# Redesigning a minibinder for a Vibrio phosphoesterase domain

The starting design is an 89-residue minibinder with three helices, set against the Swiss Army Knife 2H phosphoesterase domain-containing protein from the Vibrio harveyi group.

Target: MQTELLKDKLGNEYLAVIVPECLIRETLNSFYAHVGESEFSQMTQRQQIRDRGHYHLTALISPEFHLLKEEQQSSLVNQAVDLQILGLGRVIKDEQRCYYAVASSAAIAHLRESLGLPVKDLHITLGFTQYDIHGVDKGITTLIKGVSNA

Starting design: GDDDDDDDDDERDRRRKRLLEEIIELAEEYLREIGDDDENAIKALRALRQMLEHIGDEDYSLRDLKNLKKYIMRKIREEEERKRRRRRR

Predicted structure:
């Protein structure tokens, strides 16, 4: 896996990693076991439609990336990264639920540290009831107990 | 505390809006410190302003914004210190 530029809906570039399904398959299986076949199928379909058949995580948000000098921007693309998947996370807001793989990466942490950026919680959205839940923490504190990669 | 479950969506969006407005002001100050024609700083400002217009469309938390504010403040301080070290002759 390596870093690459993705664009949001408005065309703003950010630094991300496209994650192969095989890396998160155990977490997808945990998701399936947790919510059951019907909800799993619907929630993962909605995520796949939103993300155009991909799984990804954000290493630098768009303002973080663009505040770098051009040389730094170029040097951060195509950087090799590995991910450690910590387990299945969840946030609930009103009647909505969003499920994701909680991840860590020493490579991304070192990358961010070299730029003077604080550690960022890393996640890979797997599915949601109707829409994603934004603006909330999705780190290790949101892991579902007893539902982890083991 | 940090439990976002208790926050109203409108209240959380207002807090994020306010913080983004502060971040935009800091980013404008940084652009002035490094040169107001820097293309990358202009792109960062555009992205920040679009985040403000579309609050809640991107997957970033209040903590992410607080961290971004600290990051820009550090960049400004570093540039100010670099300028102070330059000697006038």
């Amino acid at each position: 896996m390596q870093t690459e530029l993705l664009k949001d809906k408005l065309g703003n570039e950010y630094l991300a990693v496209i994650v192969p399904e095989c890396l998160i398959r155990e977490t997808l299986n945990s998701f399936y076991a947790h919510v059951g076949e019907s909800e799993f199928s619907q929630m993962t379909q909605r995520q796949q439609i939103r993300d155009r058949g991909h799984y990804h995580l954000t290493a630098l948000i768009s303002p973080e990336f663009h505040l770098l000098k051009e040389e730094q921007q170029s040097s951060l693309v195509n950087q090799a990264v590995d991910l450690q998947i910590l387990g299945l996370g969840r946030v609930i807001k009103d009647e909505q639920r969003c499920y994701y793989a909680v991840a860590s990466s020493a490579a991304i942490a070192h990358l961010r540290e070299s730029l003077g950026l604080p550690v960022k919680d890393l996640h890979i959205t797997l599915g949601f009831t109707q829409y994603d839940i934004h603006g909330v923490d999705k780190g290790i504190t949101t892991l579902i107990k007893g539902v982890s990669n083991a | 505390g940090d439990d976002d479950d208790d926050d109203d969506d409108d209240e959380r969006d207002r807090r994020r809006k306010r913080l983004l407005e502060e971040i935009i002001e800091l980013a404008e100050e940084y652009l002035r410190e490094i040169g107001d024609d820097d293309e990358n700083a202009i792109k960062a400002l555009r992205a920040l302003r679009q985040m403000l217009e579309h609050i809640g469309d991107e997957d970033y938390s209040l903590r992410d914004l607080k961290n971004l504010k600290k990051y820009i403040m550090r960049k400004i301080r570093e540039e100010e210190e670099r300028k102070r070290r330059r000697r006038r002759r």

The binder's second and third helices lie over the target's P63, H66 and L67. The loop between them reaches the target's H123 and H134, while the first helix makes a salt bridge to target K93.

All structures and binding changes here come from computer prediction, with nothing measured in the lab. Each design mutates the template, meaning the best design so far, and is compared with it.

## R to D at position 12, L to A at position 68

Here's the takeaway for this pair: predicted binding deteriorates sharply. In the template, binder R12 sits near the like-charged target K93, and binder L68 rests against target P63. Shrinking the leucine may remove hydrophobic support, but the mutant has no reliable placement from which to read contacts.

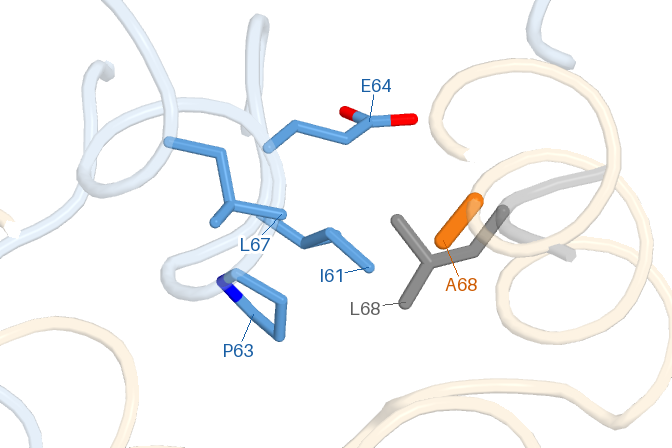
L to A at position 68 beside target I61, P63, E64 and L67, with the old side chain gray, the new one orange and target residues blue. Here and below, any dashes link polar atoms that lie close in one sampled model; the discussion ignores those that don't recur across predictions.

## D to A at position 9, A to E at position 47, G to M at position 56

The computed verdict on these three is a loss. Binder D9 gives up its salt bridge to target K93, and none of the new residues holds a steady contact. The second helix also loses packing from positions 43 and 44 to target H66, although binder M51 gains contacts.

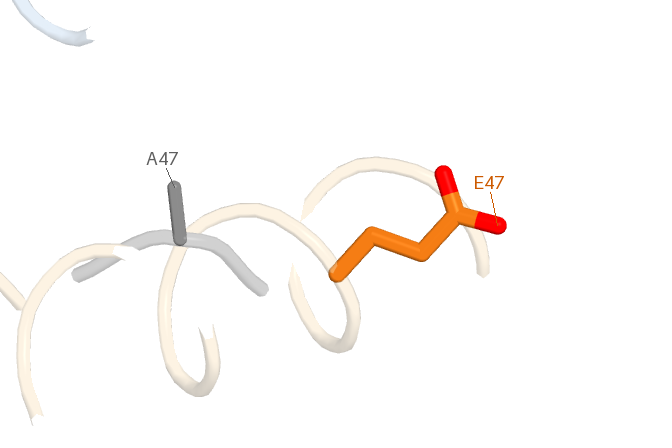
A to E at position 47, with the old binder overlaid on the new pose and no target residue near enough to draw.

## D to S at position 4, N to Q at position 67, L to I at position 68

With these mutations, predicted affinity holds. Binder Q67 stays against target P118 and adds a hydrogen bond to the V119 backbone. Binder I68 trades target P63 for I61, another hydrophobic partner, while position 4 remains out of contact. The template is unchanged.

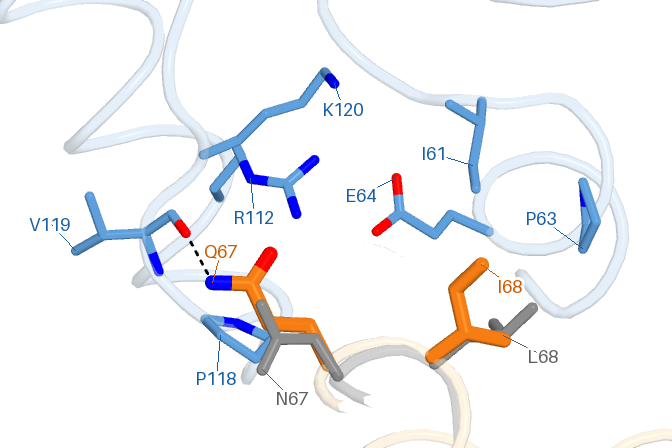
L to I at position 68 and N to Q at position 67, near target I61, P63, P118 and V119.

## D to I at position 5, Y to V at position 30, R to I at position 63

So altered, the binder is expected to bind less readily. Binder V30 cannot reach target L67 as the tyrosine does, and binder I63 replaces a salt bridge to target D137 with simple packing. Binder I5 only grazes target D94. The individual costs cannot be separated.

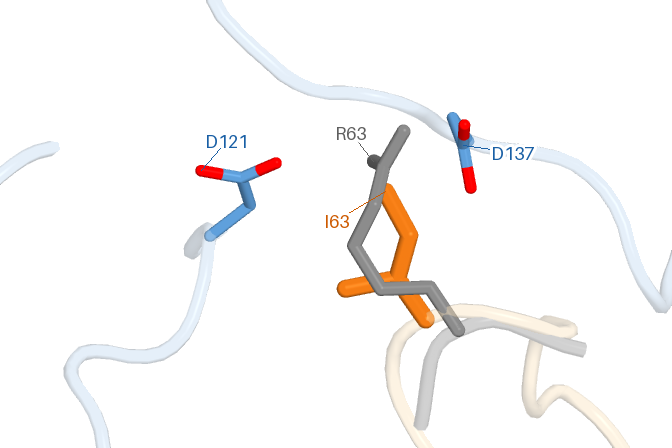
R to I at position 63, near target D121 and D137.

## K to L at position 43, A to Q at position 47

When these enter the template, modelled binding holds steady. Binder L43 leans on target H66 as the lysine does. Binder Q47 reaches farther than alanine, packing against target N12 and hydrogen-bonding to S62 and H66. Those bonds may merely replace ones to water, and neither mutation is kept.

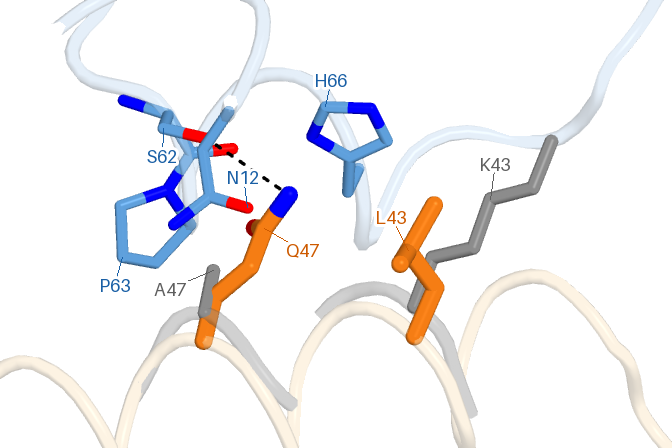
A to Q at position 47 and K to L at position 43, beside target N12, S62, P63 and H66.

## Q to L at position 50, S to R at position 61

Between template and variant, neither is the better predicted binder. Binder L50 keeps its contact with target L10 but cannot hydrogen-bond to N12. Binder R61 adds salt bridges to target D121 and D137. The effects may cancel or both be small, and the template stays.

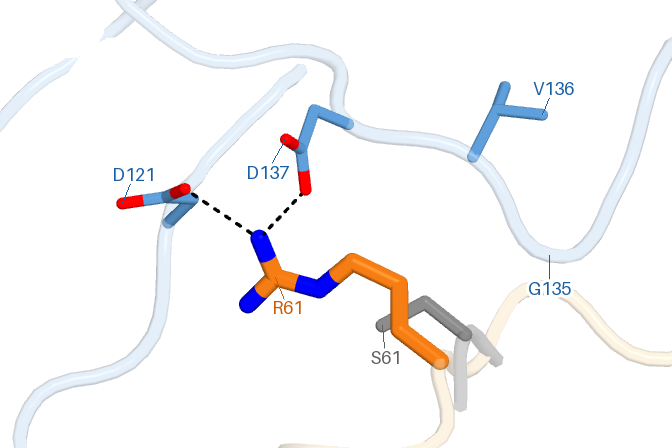
S to R at position 61, beside target D121, G135, V136 and D137.

## D to E at position 9, H to F at position 54

The upshot here is unchanged predicted binding. Binder E9 touches target K93 without the aspartate's salt bridge, and binder F54 swaps one ring for another against target L10. Both are conservative in shape, and neither is carried forward.

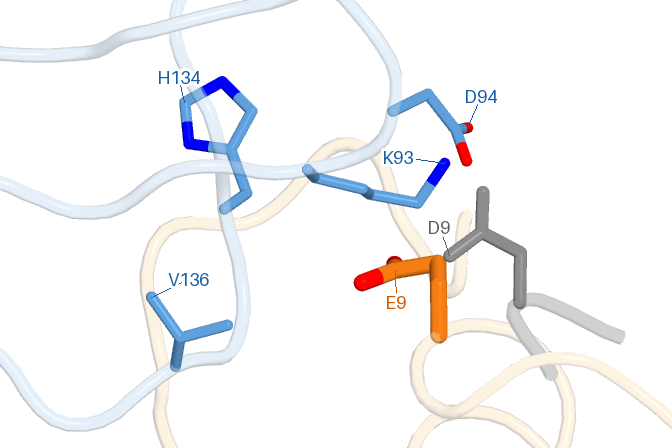
D to E at position 9, near target K93, D94, H134 and V136.

## R to E at position 63

This charge reversal comes out neutral in the prediction. Binder R63 pairs with target D137, whereas E63 has no lasting contact. The mutation is not kept, but because it stands alone, it suggests this salt bridge contributes little.

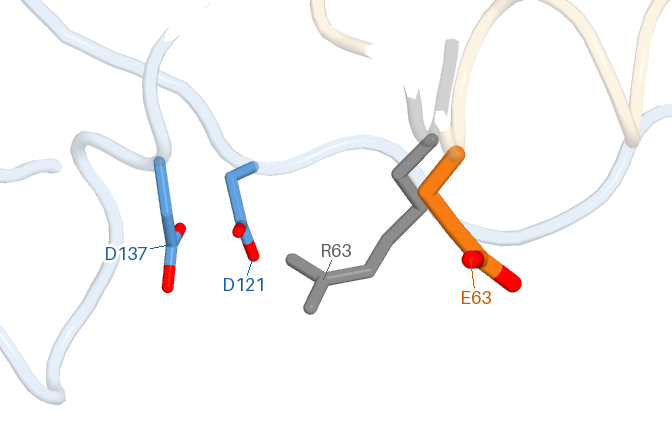
R to E at position 63, near target D121 and D137.

## Y to L at position 71

As a result of this mutation, predicted affinity increases. On the third helix, binder L71 keeps the tyrosine's contacts with target L67 and L117 and drops G116, while binder L68 gains packing against target E64. A smaller aliphatic side chain may nest better between the two target leucines. This becomes the template.

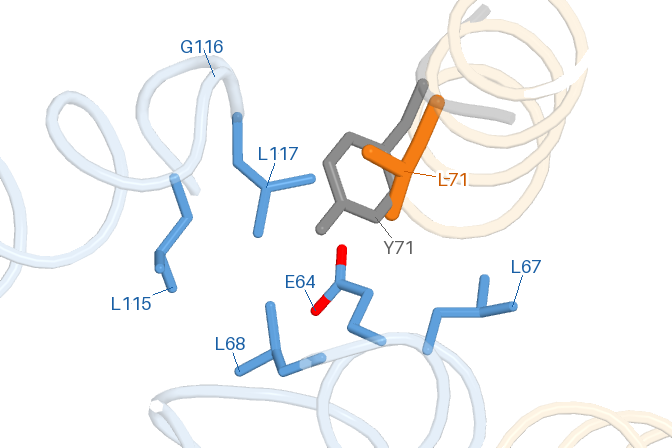
Y to L at position 71, among target E64, L67, G116 and L117.

## D to M at position 13, K to Y at position 43, D to L at position 57

The binder now engages its target less readily in the model. Binder Y43 keeps target H66 and adds a hydrogen bond to the E13 backbone. However, binder M13 and L57 lose the aspartates' faint contacts with target K93 and H134, respectively. The first helix also loses target G135 and V136, which may outweigh the new bond.

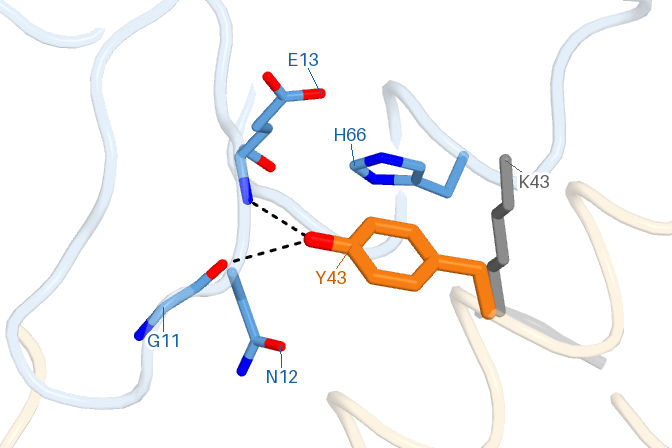
K to Y at position 43, beside target N12, E13 and H66.

## S to T at position 61, K to Q at position 70

Adding this pair to the template improves predicted binding. Binder S61 only brushes target G135 and V136, whereas T61 packs against G135, and binder D59 gains a hydrogen bond to that glycine's backbone. Threonine's methyl may help seat the loop, though position 70, out of contact either way, could act indirectly. Both are carried forward.

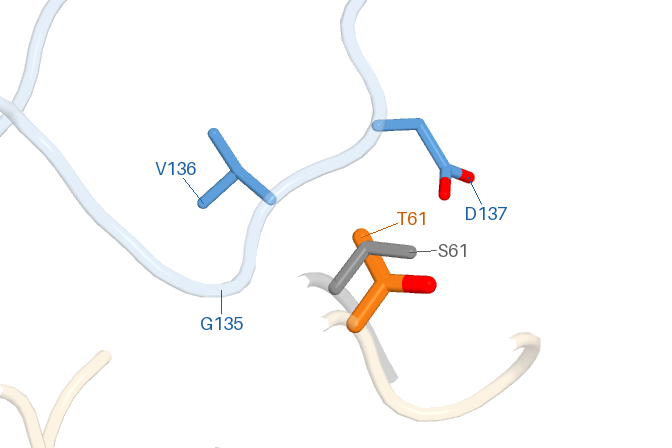
S to T at position 61, beside target G135, V136 and D137.

## G to R at position 56, R to I at position 74

Of the two designs, the template is the better predicted binder. Binder G56 makes a backbone hydrogen bond to target H134; R56 loses it and brings positive charge near target K93. Binder I74 also forfeits the arginine's hydrogen bond to the target G116 backbone. Either change could account for the drop.

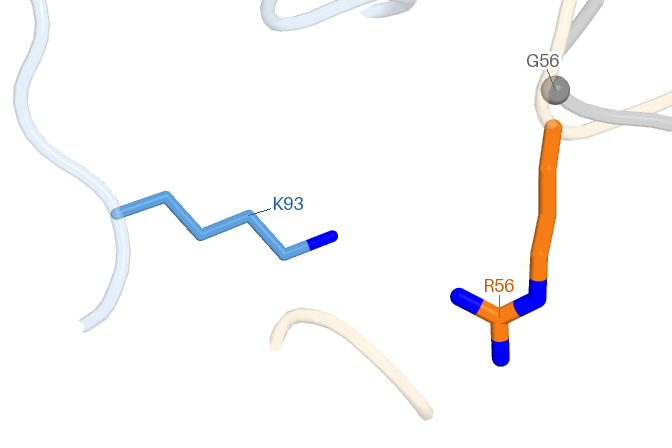
G to R at position 56, near target K93.

## Y to V at position 60, N to A at position 67

The takeaway for this pair is better predicted binding. Binder V60 skims target I61 and G135, and binder A67 retains the contact with target P118. Alanine favors helices and suits a nonpolar proline neighbor, but the contacts change too little to explain the gain. Both join the template.

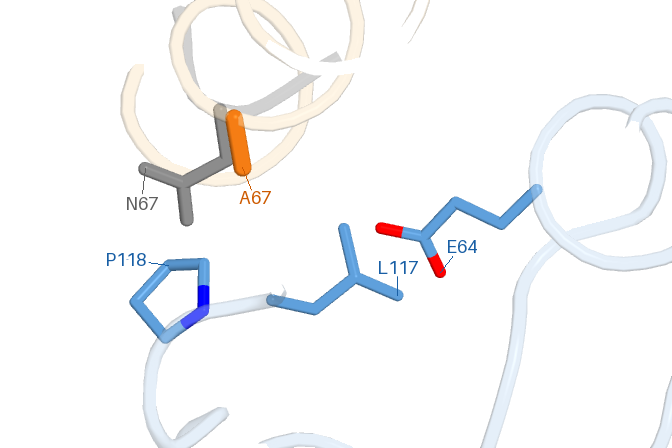
N to A at position 67, near target E64, L117 and P118.

## G to P at position 56, D to N at position 64, A to Q at position 67

The computed verdict is a large loss. Binder N64 lacks the charge for the salt bridge to target K120. Binder P56 makes a backbone hydrogen bond to target H134, but binder D57 loses its own. Binder Q67 still meets target P118, and appeared earlier in a neutral design, so the lost bridge or a stiffened loop seems likelier to be responsible.

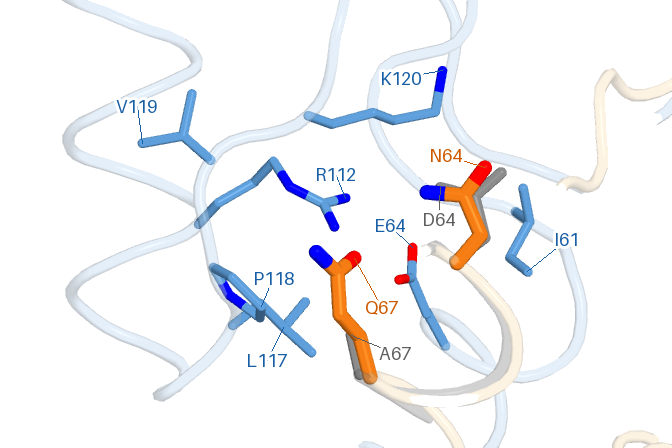
A to Q at position 67 and D to N at position 64, near target I61, E64, P118 and K120.

## M to Y at position 51

With this mutation, expected affinity holds. Binder Y51 covers target P63 just as methionine does. Aromatic rings often stack well on proline, but here that brings no clear advantage, and the template stays.

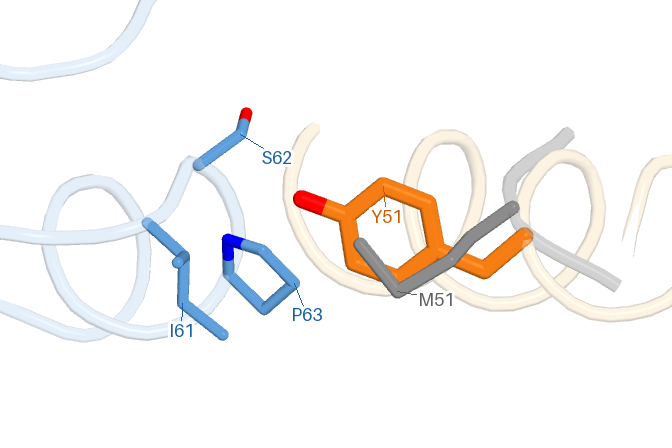
M to Y at position 51, beside target I61, S62 and P63.

## K to A at position 43, A to D at position 44

This version is predicted to bind less readily. Binder A43 no longer reaches target H66. Binder D44 makes a backbone hydrogen bond to H66 but loses target L67, plausibly because a carboxylate suits leucine poorly. Farther away, binder Q50 loses its bond to target N12, and binder T61 leaves target G135 and V136.

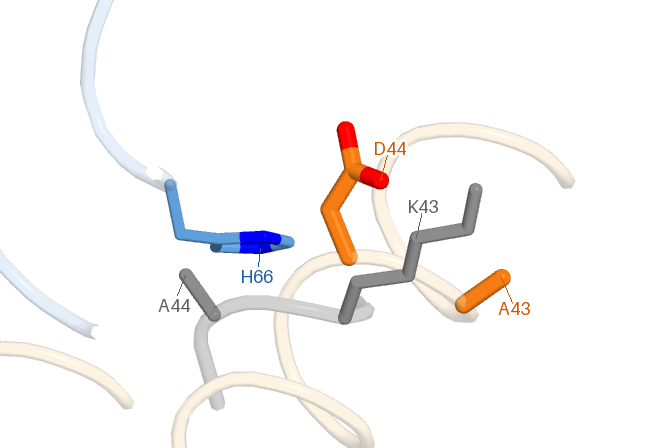
A to D at position 44 and K to A at position 43, by target H66, with the old binder overlaid on the new pose.

## D to E at position 13, A to P at position 47, M to L at position 51

When these three are introduced, modelled binding declines. Binder E13 loses the salt bridge to target K93, and binder L51 only grazes target P63. Binder P47 touches more target residues than alanine, but proline may distort the helix: positions 43 and 44 both lose target H66, and binder Y30 loses target L67.

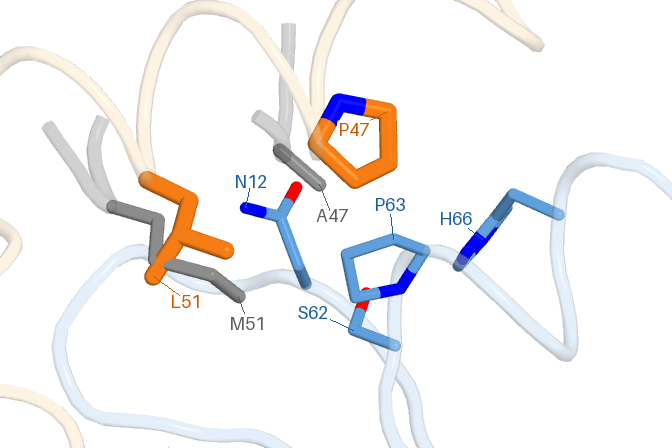
A to P at position 47 and M to L at position 51, beside target N12, S62, P63 and H66.

## A to V at position 41, M to Y at position 51, E to F at position 58

Here the variant is the better predicted binder. Binder F58 removes a negative charge near target D8 and packs across D8, K9 and L10. Binder Y51 stays on target P63, and binder V41 lightly touches target H66 and L67. With the tyrosine neutral alone, F58 is the likeliest contributor, though it is not tested separately. All three enter the template.

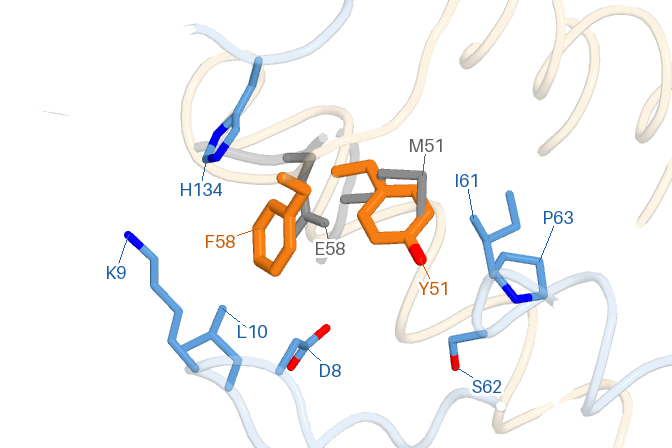
E to F at position 58 and M to Y at position 51, near target D8, K9, L10 and P63.

## N to S at position 40, L to V at position 68

The upshot is steady predicted binding. Binder S40 hydrogen-bonds to the target H66 backbone instead of Q73, and binder V68 keeps target P63 while trading E64 for I61. Binder V60 and L71 gain contacts as R74 and K75 lose some, suggesting an even exchange. The template stays.

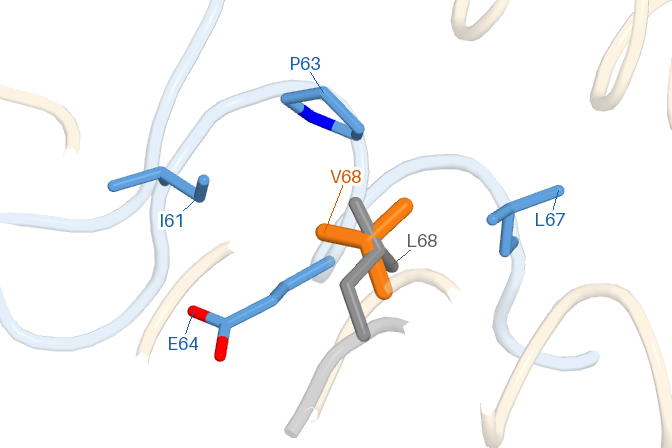
L to V at position 68, among target I61, P63, E64 and L67.

## What this target wants from a binder

The best design overall carries V41, Y51, F58, V60, T61, A67, Q70 and L71. Its predicted binding is far better than the start's, with a confidently modelled interface.

Final design: GDDDDDDDDDERDRRRKRLLEEIIELAEEYLREIGDDDENVIKALRALRQYLEHIGDFDVTLRDLKALKQLIMRKIREEEERKRRRRRR

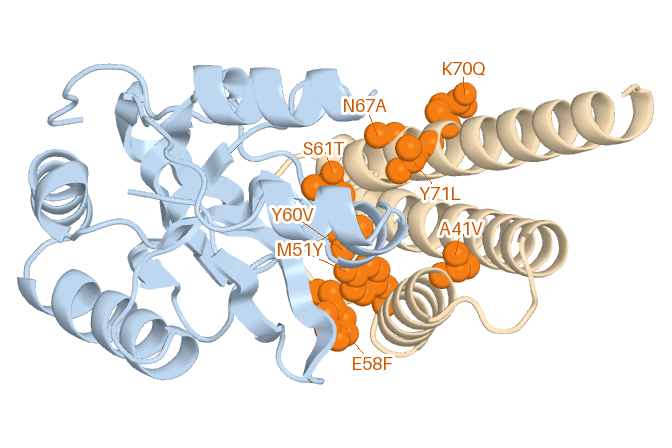
The final complex, with the target pale blue, the binder pale orange and side chains that differ from the start as orange spheres.

The predictions favor hydrophobic cover for the target's P63, L67 and L117, supplied by binder positions 30, 44, 48, 51, 68, 71 and 72. Leucine at 71 is the only gain isolated to one mutation. Position 51 accepts methionine or tyrosine, and 68 appears to tolerate leucine, isoleucine or valine. Alanine suits 44, 47 and 67, while 43 seems to need enough length to reach target H66.

In the binder's loop, the predictions favor glycine at 56, phenylalanine at 58 against target D8, K9 and L10, and threonine at 61 against target G135. Binder D64 and R74 look worth keeping for their links to target K120 and G116, whereas the salt bridge from binder position 63 appears dispensable.

The changes to avoid, inferred from designs with several mutations, are acidic residues at binder positions 44 and 47, proline at 47, replacing the glycine at 56, and cutting 68 down to alanine. Extra polar contacts alone are no guarantee of better predicted binding.